Researcher: How does an antibody grip a surface that mixes exposed aromatic and aliphatic side chains with small polar residues and charges of both signs? The target is a bacterial helix-turn-helix domain-containing protein: MSGEQTVEPICVRINEAARMIGIGRTKLYELISTGELETVKIGKATRVTTSSLHDLVRRRRARDQRA

The starting Fv, numbered sequentially along each chain, is: VH: QVQLQQSGPRLVRPSQTLSLTCAISGDSIKKLFVLWSWIRQSPSRGLEWLGRTFYVGIWKNDYAVSVKSRITVNPDTSRNQFTLQLNSVTPEDTALYYCARWSGFSTRDHKPDFYWGQGTLVTVSS VL: QSALTQPASVSGSPGQSITISCTGTSSDDGRFYYVSWYQQHPDKAPKVLLYEVSKRASGVSSRFSGSKSGNTASLTISGLQAEDQADYHCSSKLYSIPEVFGGGTKLTVL

This is the structural model for those sequences.
């Protein structure tokens, strides 16, 4: 491992999740509401799990490869 | 404690509009990450999801293909309720109708919730 | 409309284990990622048993377990009891696809 390696966050804020996958806030809320993305509450704060973001992208890549 | 209380007529004549109301207590209808749904059940079709309304900064709706030309699901934030309207009913719309509150996948502190109304048997006949 | 296929009925004796299958007709879009299972006794609303394939809802006995392989989800009831006699429904809610229910399975406890 060369240089400094940053640790990927376990979860991120709503707006950061939207930015990470390149979509708008309304679409991110829709993905959470319909169950395509997973959230965690820490106190009153709602965060999106980074694992669910990766899982979403993986599922969409798999669908595109089979199409 | 969240409760869903259904109301509406139990007999509707063919060609008329079926209208049902689901009143919510213990929660606000204008809540992010919650789906407010209508489902019906008949011996011939089993459980059949009809549609939903949900808030994501604006109100969005999704409807089952089989009924989307005839269905409207509306939130009413002032009364904390949501409604089903199904136009041009036929005897094939006779069913036990349920409203439901389904949360998305939840946080570490709260599991997802699955609340159902008590059910309303609606008969469509002359 | 795509239906989820369930056996119409299954039966078992008290103390045995039984498994109910739920098979999708289209798996290419990951439809089976969020499978739910519902128990419905006569004249009652459905009650959720499992969500996300295998997670138990609050107050559900560990005798109920779930799994998925490819396009087929399974509900297993171990230590079968008389009160388990009911209808069982599966559903899926993947991506922005609306909820789809299976046809239901009547479980008879002999």
């Amino acid at each position: 491992m060369s240089g400094e390696q940053t640790v990927e966050p376990i979860c991120v804020r709503i707006n950061e999740a939207a930015r990470m996958i390149g979509i708008g806030r309304t679409k991110l809320y829709e993905l959470i509401s319909t169950g395509e993305l997973e959230t965690v509450k820490i106190g009153k704060a709602t965060r999106v799990t980074t694992s669910s973001l990766h899982d979403l992208v993986r599922r969409r890549r798999a669908r595109d490869q089979r199409a | 404690q969240v409760q869903l209380q259904q109301s509406g007529p139990r007999l509707v004549r063919p060609s008329q509009t079926l209208s049902l109301t689901c009143a919510i207590s213990g929660d606000s209808i204008k809540k992010l990450f919650v789906l407010w749904s209508w489902i019906r059940q008949s011996p011939s079709r089993g459980l059949e999801w009809l549609g939903r309304t949900f808030y994501v900064g604006i109100w969005k709706n999704d409807y089952a293909v089989s009924v989307k030309s005839r269905i409207t699901v509306n939130p009413d934030t002032s009364r904390n309720q949501f409604t089903l309207q199904l136009n041009s009913v036929t005897p094939e719309d006779t069913a036990l109708y349920y409203c439901a509150r389904w949360s998305g996948f939840s946080t570490r502190d709260h599991k997802p919730d699955f609340y159902w109304g008590q059910g309303t048997l609606v008969t469509v006949s002359s | 409309q795509s239906a989820l296929t369930q056996p119409a009925s299954v039966s078992g004796s008290p103390g045995q284990s039984i498994t109910i299958s739920c098979t999708g007709t289209s798996s290419d879009d990951g439809r089976f990622y969020y499978v739910s299972w519902y128990q419905q006794h006569p004249d009652k609303a459905p009650k959720v048993l499992l969500y996300e394939v295998s997670k138990r809802a609050s107050g559900v006995s560990s005798r109920f377990s779930g799994s998925k392989s490819g396009n087929t989800a399974s509900l297993t009831i171990s230590g079968l009891q008389a009160e388990d006699q009911a209808d069982y429904h599966c559903s899926s809610k993947l991506y922005s696809i609306p909820e789809v229910f299976g046809g239901g399975t009547k479980l008879t406890v002999l």

Modeller: Every structure and binding outcome here is computed from modelled complexes, and none is measured.

Researcher: Is heavy-chain K60Y with T107Y bad news for binding?

Modeller: Yes, predicted binding suffers badly. In the parent sequence, our best so far, heavy-chain K60 forms a salt bridge with target E30, and T107 rests on target V40 and K41. The mutant has no reliable pose. Lost charge pairing or added bulk could be responsible.

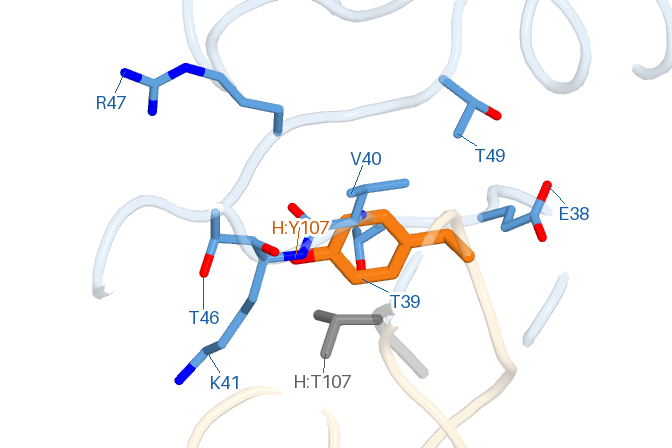
Heavy-chain T107Y is overlaid on the parent pose near target V40 and K41, with the old side chain gray, the new orange and target residues blue. These views use one predicted model apiece and draw its polar contacts as dashes; the discussion ignores those that don't recur across predictions.

Researcher: Does heavy-chain R52K with light-chain D28G make a tighter or looser binder?

Modeller: Looser, in the prediction. The original residues only graze target T34 and R66, respectively, and the mutant cannot be placed confidently, so the contacts explain little.

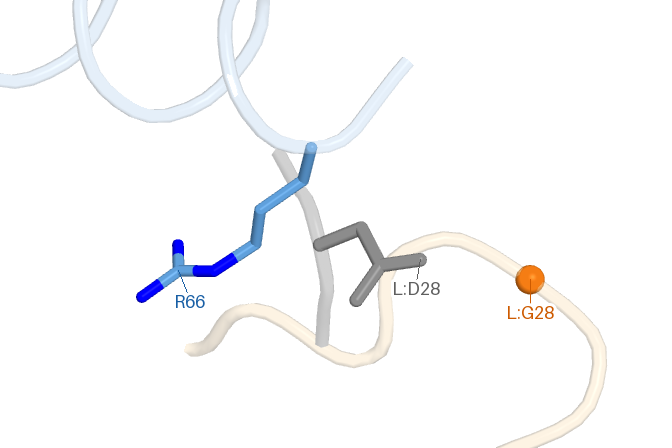
Light-chain D28G is overlaid on the parent pose near target R66.

Researcher: Does a mutant with heavy-chain V56Q and K60Y plus light-chain Y34E hold on more tightly?

Modeller: Seemingly not; its predicted grip loosens greatly, with no dependable pose. The swaps replace a valine lying against target Y29 and E30, the lysine paired with E30, and a tyrosine hydrogen-bonded to the target G35 backbone. Any of these could matter.

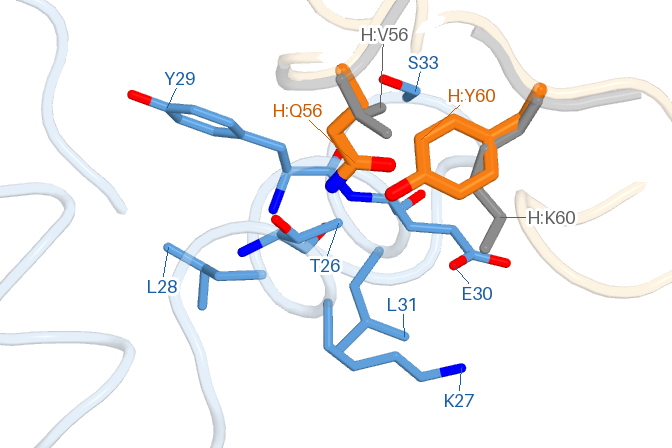
Heavy-chain V56Q and K60Y are overlaid on the parent pose near target Y29 and E30.

Researcher: True or false: heavy-chain K60E with light-chain Y33K favors binding.

Modeller: False; it is predicted to disfavor binding strongly. Light-chain Y33 only brushes target D55 and R59, while the heavy-chain swap puts an acid where lysine meets target E30. Repulsion is plausible, though no trustworthy pose shows it.

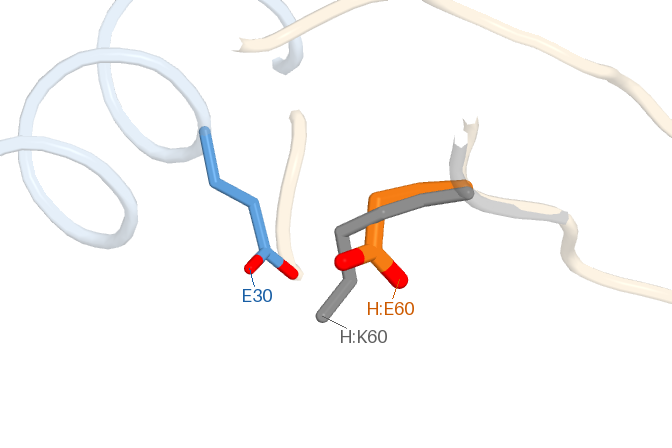
Heavy-chain K60E is overlaid on the parent pose beside target E30.

Researcher: After light-chain S27D and Y33K, is binding more or less avid?

Modeller: More avid, the prediction suggests, and both swaps enter the parent sequence. Position 27 makes no lasting contact either way, and K33 just grazes target D55, perhaps adding electrostatic attraction. This points to heavy-chain K60E as the previous mutant's likelier problem.

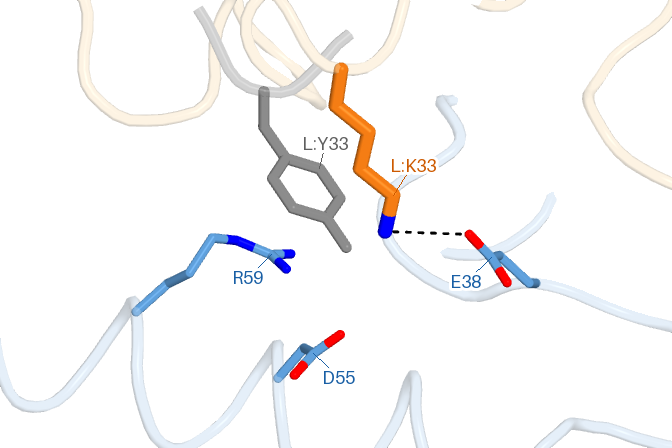
Light-chain Y33K is shown with target E38, D55 and R59.

Researcher: Is heavy-chain F33M with R52Y bad news?

Modeller: Yes, predicted binding drops steeply, leaving no convincing pose. Heavy-chain F33 sits against target Y29 and I32, while R52 skims target T34. Flexible methionine may replace the ring poorly, but the swaps are not separated.

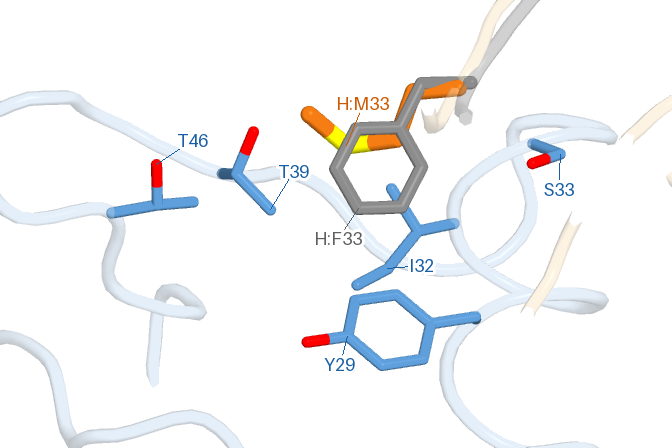
Heavy-chain F33M is shown with target Y29 and I32.

Researcher: Tighter or looser with heavy-chain G104Y plus light-chain R31Y and Y34K?

Modeller: Tighter, as modelled, and all three are kept. Where glycine hardly reaches target S33, heavy-chain Y104 covers target T34 and G35. Light-chain Y31 gains packing against target R59, and K34 trades a hydrogen bond to the target G35 backbone for a salt bridge with target E38.

The pose also shifts. Light-chain K33 pairs with target D55, and heavy-chain F105 reaches target T39 and T46. Light-chain Y95 leaves target E36 and R59, and S96 loses its bond to E36. Better charge matching and new packing probably outweigh those losses.

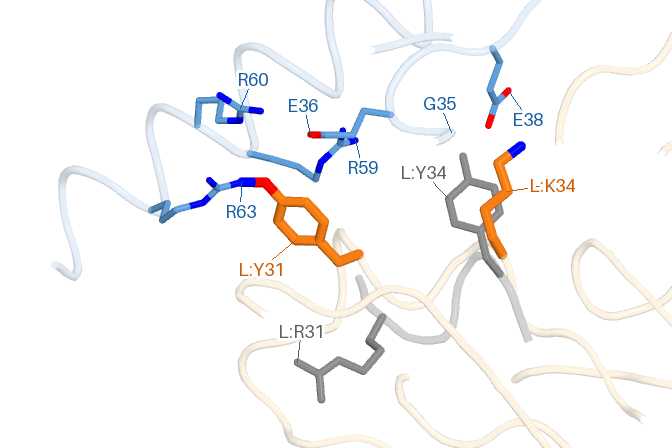
Light-chain R31Y and Y34K are shown with target G35, E38 and R59.

Researcher: Do heavy-chain F33W, Y104L and R108S tighten the hold?

Modeller: Seemingly not; the computed grip is far weaker and the pose uncertain. Tryptophan may crowd target Y29 and I32, and leucine may fit differently over T34 and G35. The replaced arginine only brushes target K41.

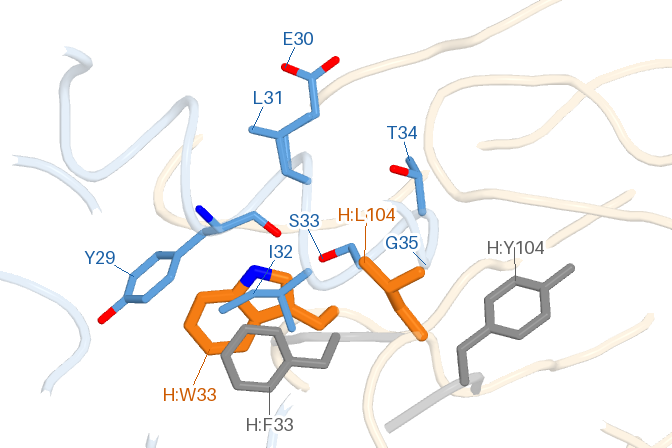
Heavy-chain F33W and Y104L are overlaid on the parent pose near target Y29, I32, T34 and G35.

Researcher: True or false: heavy-chain Y104F with light-chain Y31F favors binding.

Modeller: False; predicted binding declines. Each swap removes a hydroxyl. Heavy-chain F104 leaves target T34 and G35 and merely skims S33, while light-chain F31 stays against target R59. Either hydroxyl might contribute.

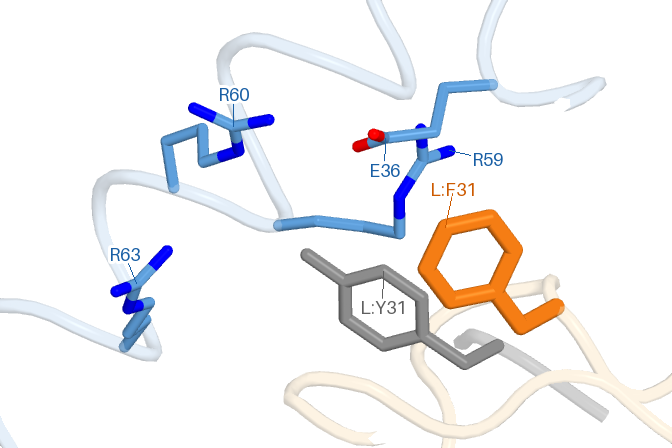
Light-chain Y31F is shown with target E36 and R59.

Researcher: More or less avid after heavy-chain F33M, Y104D and R108K?

Modeller: Much less, by prediction, with no reliable pose. The rings covering target Y29, I32, T34 and G35 disappear, whereas the swap near target K41 preserves charge. Lost packing or the cost of burying aspartate could explain it.

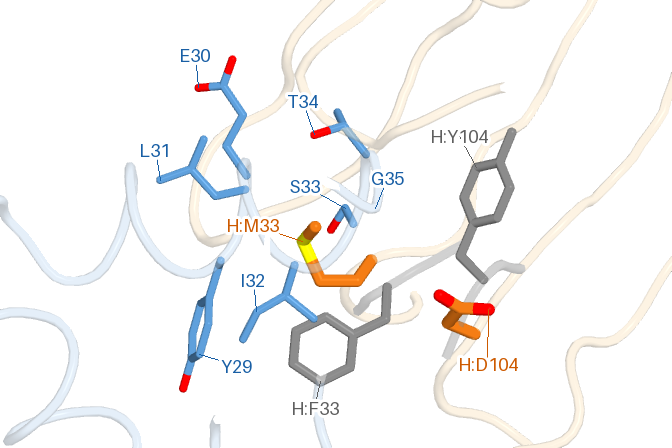
Heavy-chain F33M and Y104D are overlaid on the parent pose near target Y29, I32, T34 and G35.

Researcher: Is heavy-chain Y104I with light-chain Y31F and Y95L bad news?

Modeller: Yes, modelled binding suffers. Heavy-chain I104 keeps target T34 but loses G35, and light-chain F31 still meets target R59. Light-chain Y95 lies against target R63 and hydrogen-bonds to it, while leucine makes no steady contact, a plausible part of the cost.

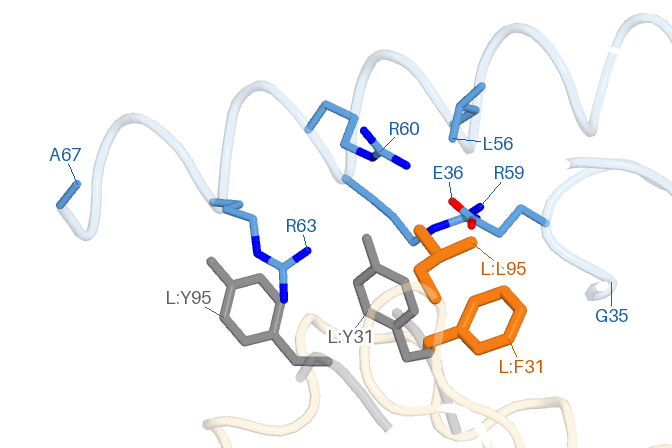
Light-chain Y31F and Y95L are shown with target E36, R59 and R63.

Researcher: Is the mutant with heavy-chain T107A plus light-chain G30S and Y31G tighter or looser?

Modeller: Looser, as computed. Heavy-chain A107 retains contact with target K41, and light-chain S30 settles against target R59. However, light-chain G31 loses R59, and heavy-chain Y104 loses target T34. A neighboring serine may be a poor substitute for tyrosine's broad face against arginine.

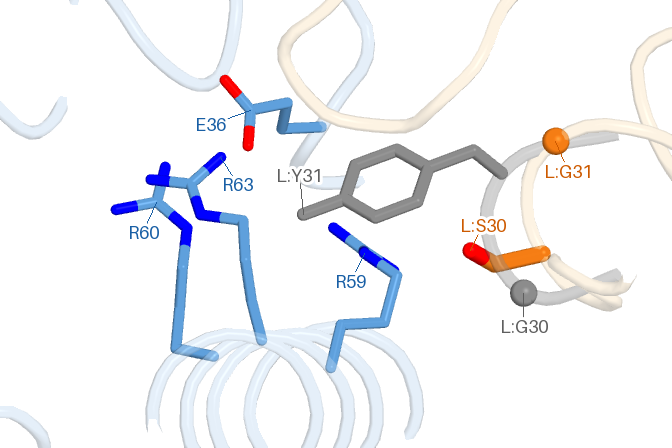
Light-chain Y31G and G30S are shown with target E36 and R59.

Researcher: Does heavy-chain G57L with light-chain K93R hold on more tightly?

Modeller: Seemingly not; the predicted grip stays similar, so the parent sequence stands. Leucine adds contact with target R25 and Y29, and arginine turns a glancing contact with target E36 into a salt bridge. Heavy-chain F54 loses target T34, possibly offsetting those gains.

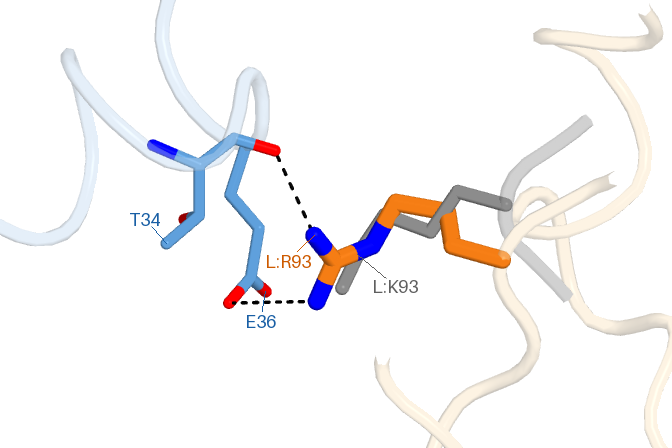
Light-chain K93R is shown with target T34 and E36.

Researcher: True or false: heavy-chain F105Q with light-chain K93R favors binding.

Modeller: True in the prediction, and both join the parent sequence. Heavy-chain Q105 gives up target T46 but stays against I32 and T39, adding hydrogen bonds to the I32 backbone and to T39. Light-chain R93 only grazes target T34 and G35. The amide's bonds are the likelier explanation, although F105Q never appears alone.

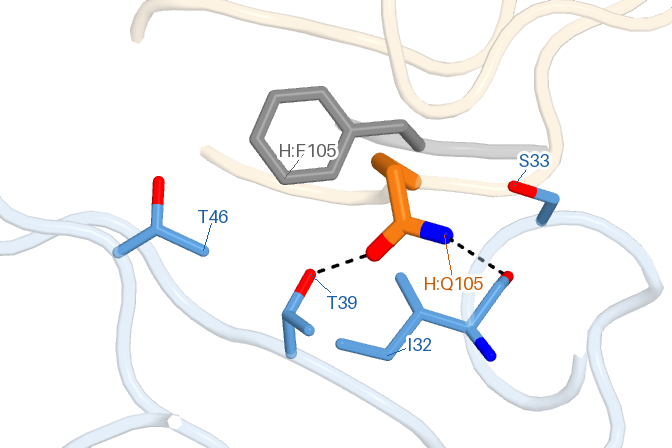
Heavy-chain F105Q is shown with target I32, T39 and T46.

Researcher: After heavy-chain Y104R and light-chain D29E, is binding more or less avid?

Modeller: Less avid, the model suggests. Heavy-chain R104 contacts target S33 and G35 instead of T34 and G35. Light-chain E29 preserves the salt bridge with target R66 but loses the packing against it. Either longer side chain may fit less snugly.

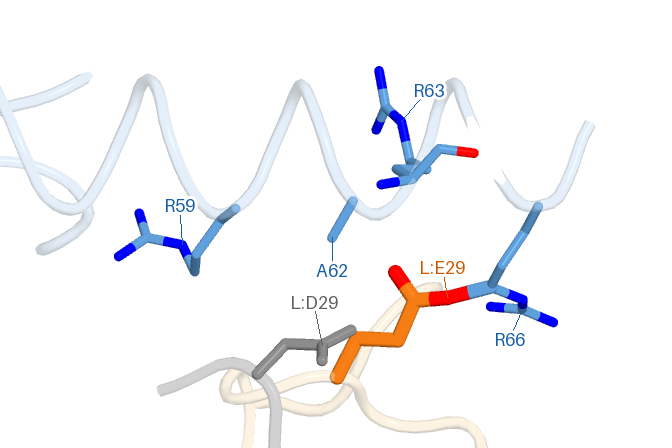
Light-chain D29E is shown with target R63 and R66.

Researcher: Are heavy-chain L35S and D109E with light-chain R93Y bad news?

Modeller: Yes, predicted binding falls sharply. Heavy-chain S35 scarcely reaches target S33, which leucine covers, and position 109 stays out of steady contact. Light-chain Y93 loses arginine's faint contacts. Elsewhere, heavy-chain I58 leaves target T26, and light-chain D29 loses its bridge to target R66. New backbone hydrogen bonds from the heavy chain to target S33 and T39 apparently cannot compensate.

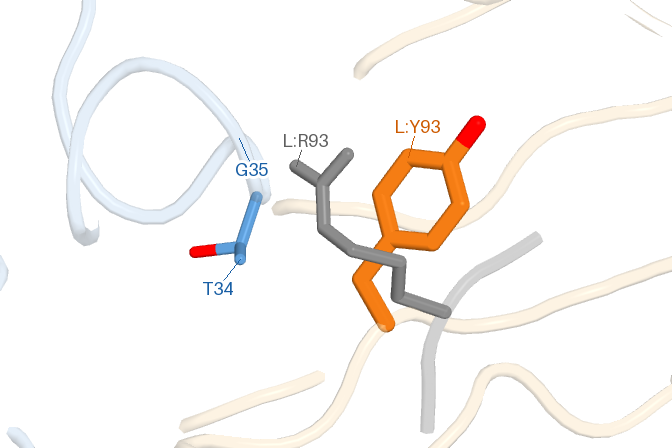
Light-chain R93Y is shown with target T34 and G35.

Researcher: Tighter or looser with heavy-chain F33T and light-chain R93Q?

Modeller: Looser, by prediction. Heavy-chain T33 keeps target I32 and bonds through its backbone to target S33, but loses Y29. Light-chain position 93 remains marginal, so I suspect the missing aromatic contact.

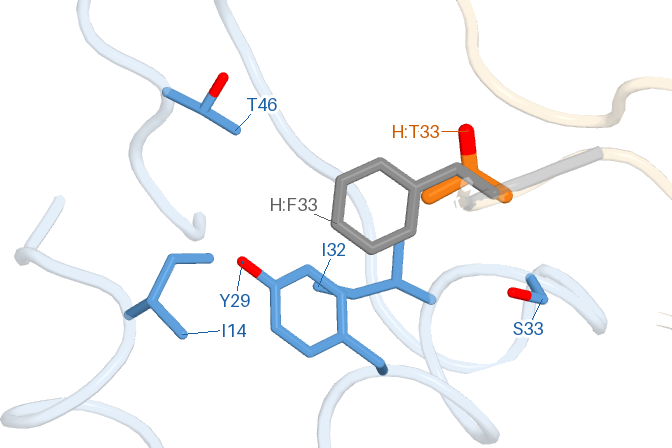
Heavy-chain F33T is shown with target Y29, I32 and S33.

Researcher: Do heavy-chain V56T, Y104T and H110Q give a firmer hold?

Modeller: Seemingly not; the modelled grip is similar, and none is kept. Threonine, shaped like valine, preserves position 56's contacts with target Y29 and E30. Heavy-chain T104 loses target T34 and G35, and Q110 loses target K41, so those contacts look dispensable in this combination.

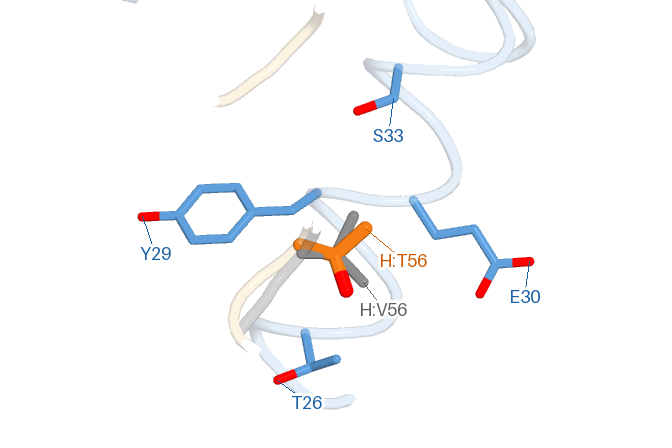
Heavy-chain V56T is shown with target Y29 and E30.

Researcher: Which design is best overall?

Modeller: The one carrying heavy-chain G104Y and F105Q with light-chain S27D, R31Y, Y33K, Y34K and K93R. It is predicted to bind far better than the start, with moderate confidence in its interface: VH: QVQLQQSGPRLVRPSQTLSLTCAISGDSIKKLFVLWSWIRQSPSRGLEWLGRTFYVGIWKNDYAVSVKSRITVNPDTSRNQFTLQLNSVTPEDTALYYCARWSYQSTRDHKPDFYWGQGTLVTVSS VL: QSALTQPASVSGSPGQSITISCTGTSDDDGYFKKVSWYQQHPDKAPKVLLYEVSKRASGVSSRFSGSKSGNTASLTISGLQAEDQADYHCSSRLYSIPEVFGGGTKLTVL

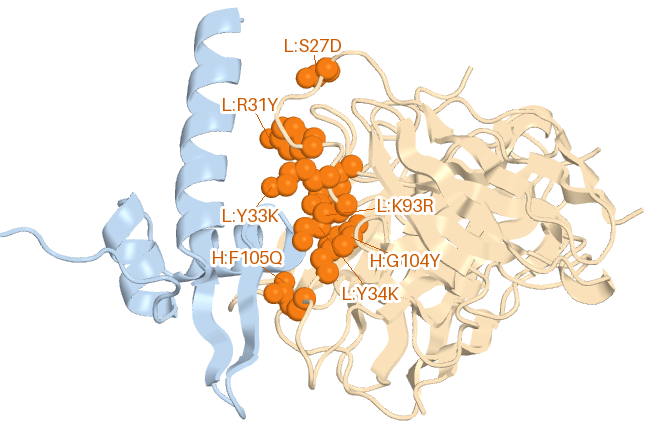
The final complex shows the target in pale blue and the binder in pale orange, with changed side chains as orange spheres.

Researcher: What does this target want from a binder?

Modeller: The predictions favor nonpolar cover over the target helix from Y29 to T34, supplied by heavy-chain L32, F33, L35, F54 and V56, with positive K60 beside target E30. They also favor an amide at heavy-chain 105, bonding to target I32 and T39.

On the light chain, they favor complementary charges: K33 and K34 opposite target D55 and E38, and D29 opposite target R66. Tyrosines at light-chain 31 and 95 lie against target R59 and R63, and Y31 also hydrogen-bonds to target E36 in the final design, which a phenylalanine side chain cannot do.

Because the swaps come in groups, individual preferences remain inferences. Still, the predictions argue against replacing heavy-chain F33, removing the charge at heavy-chain 60, or giving up those light-chain tyrosines.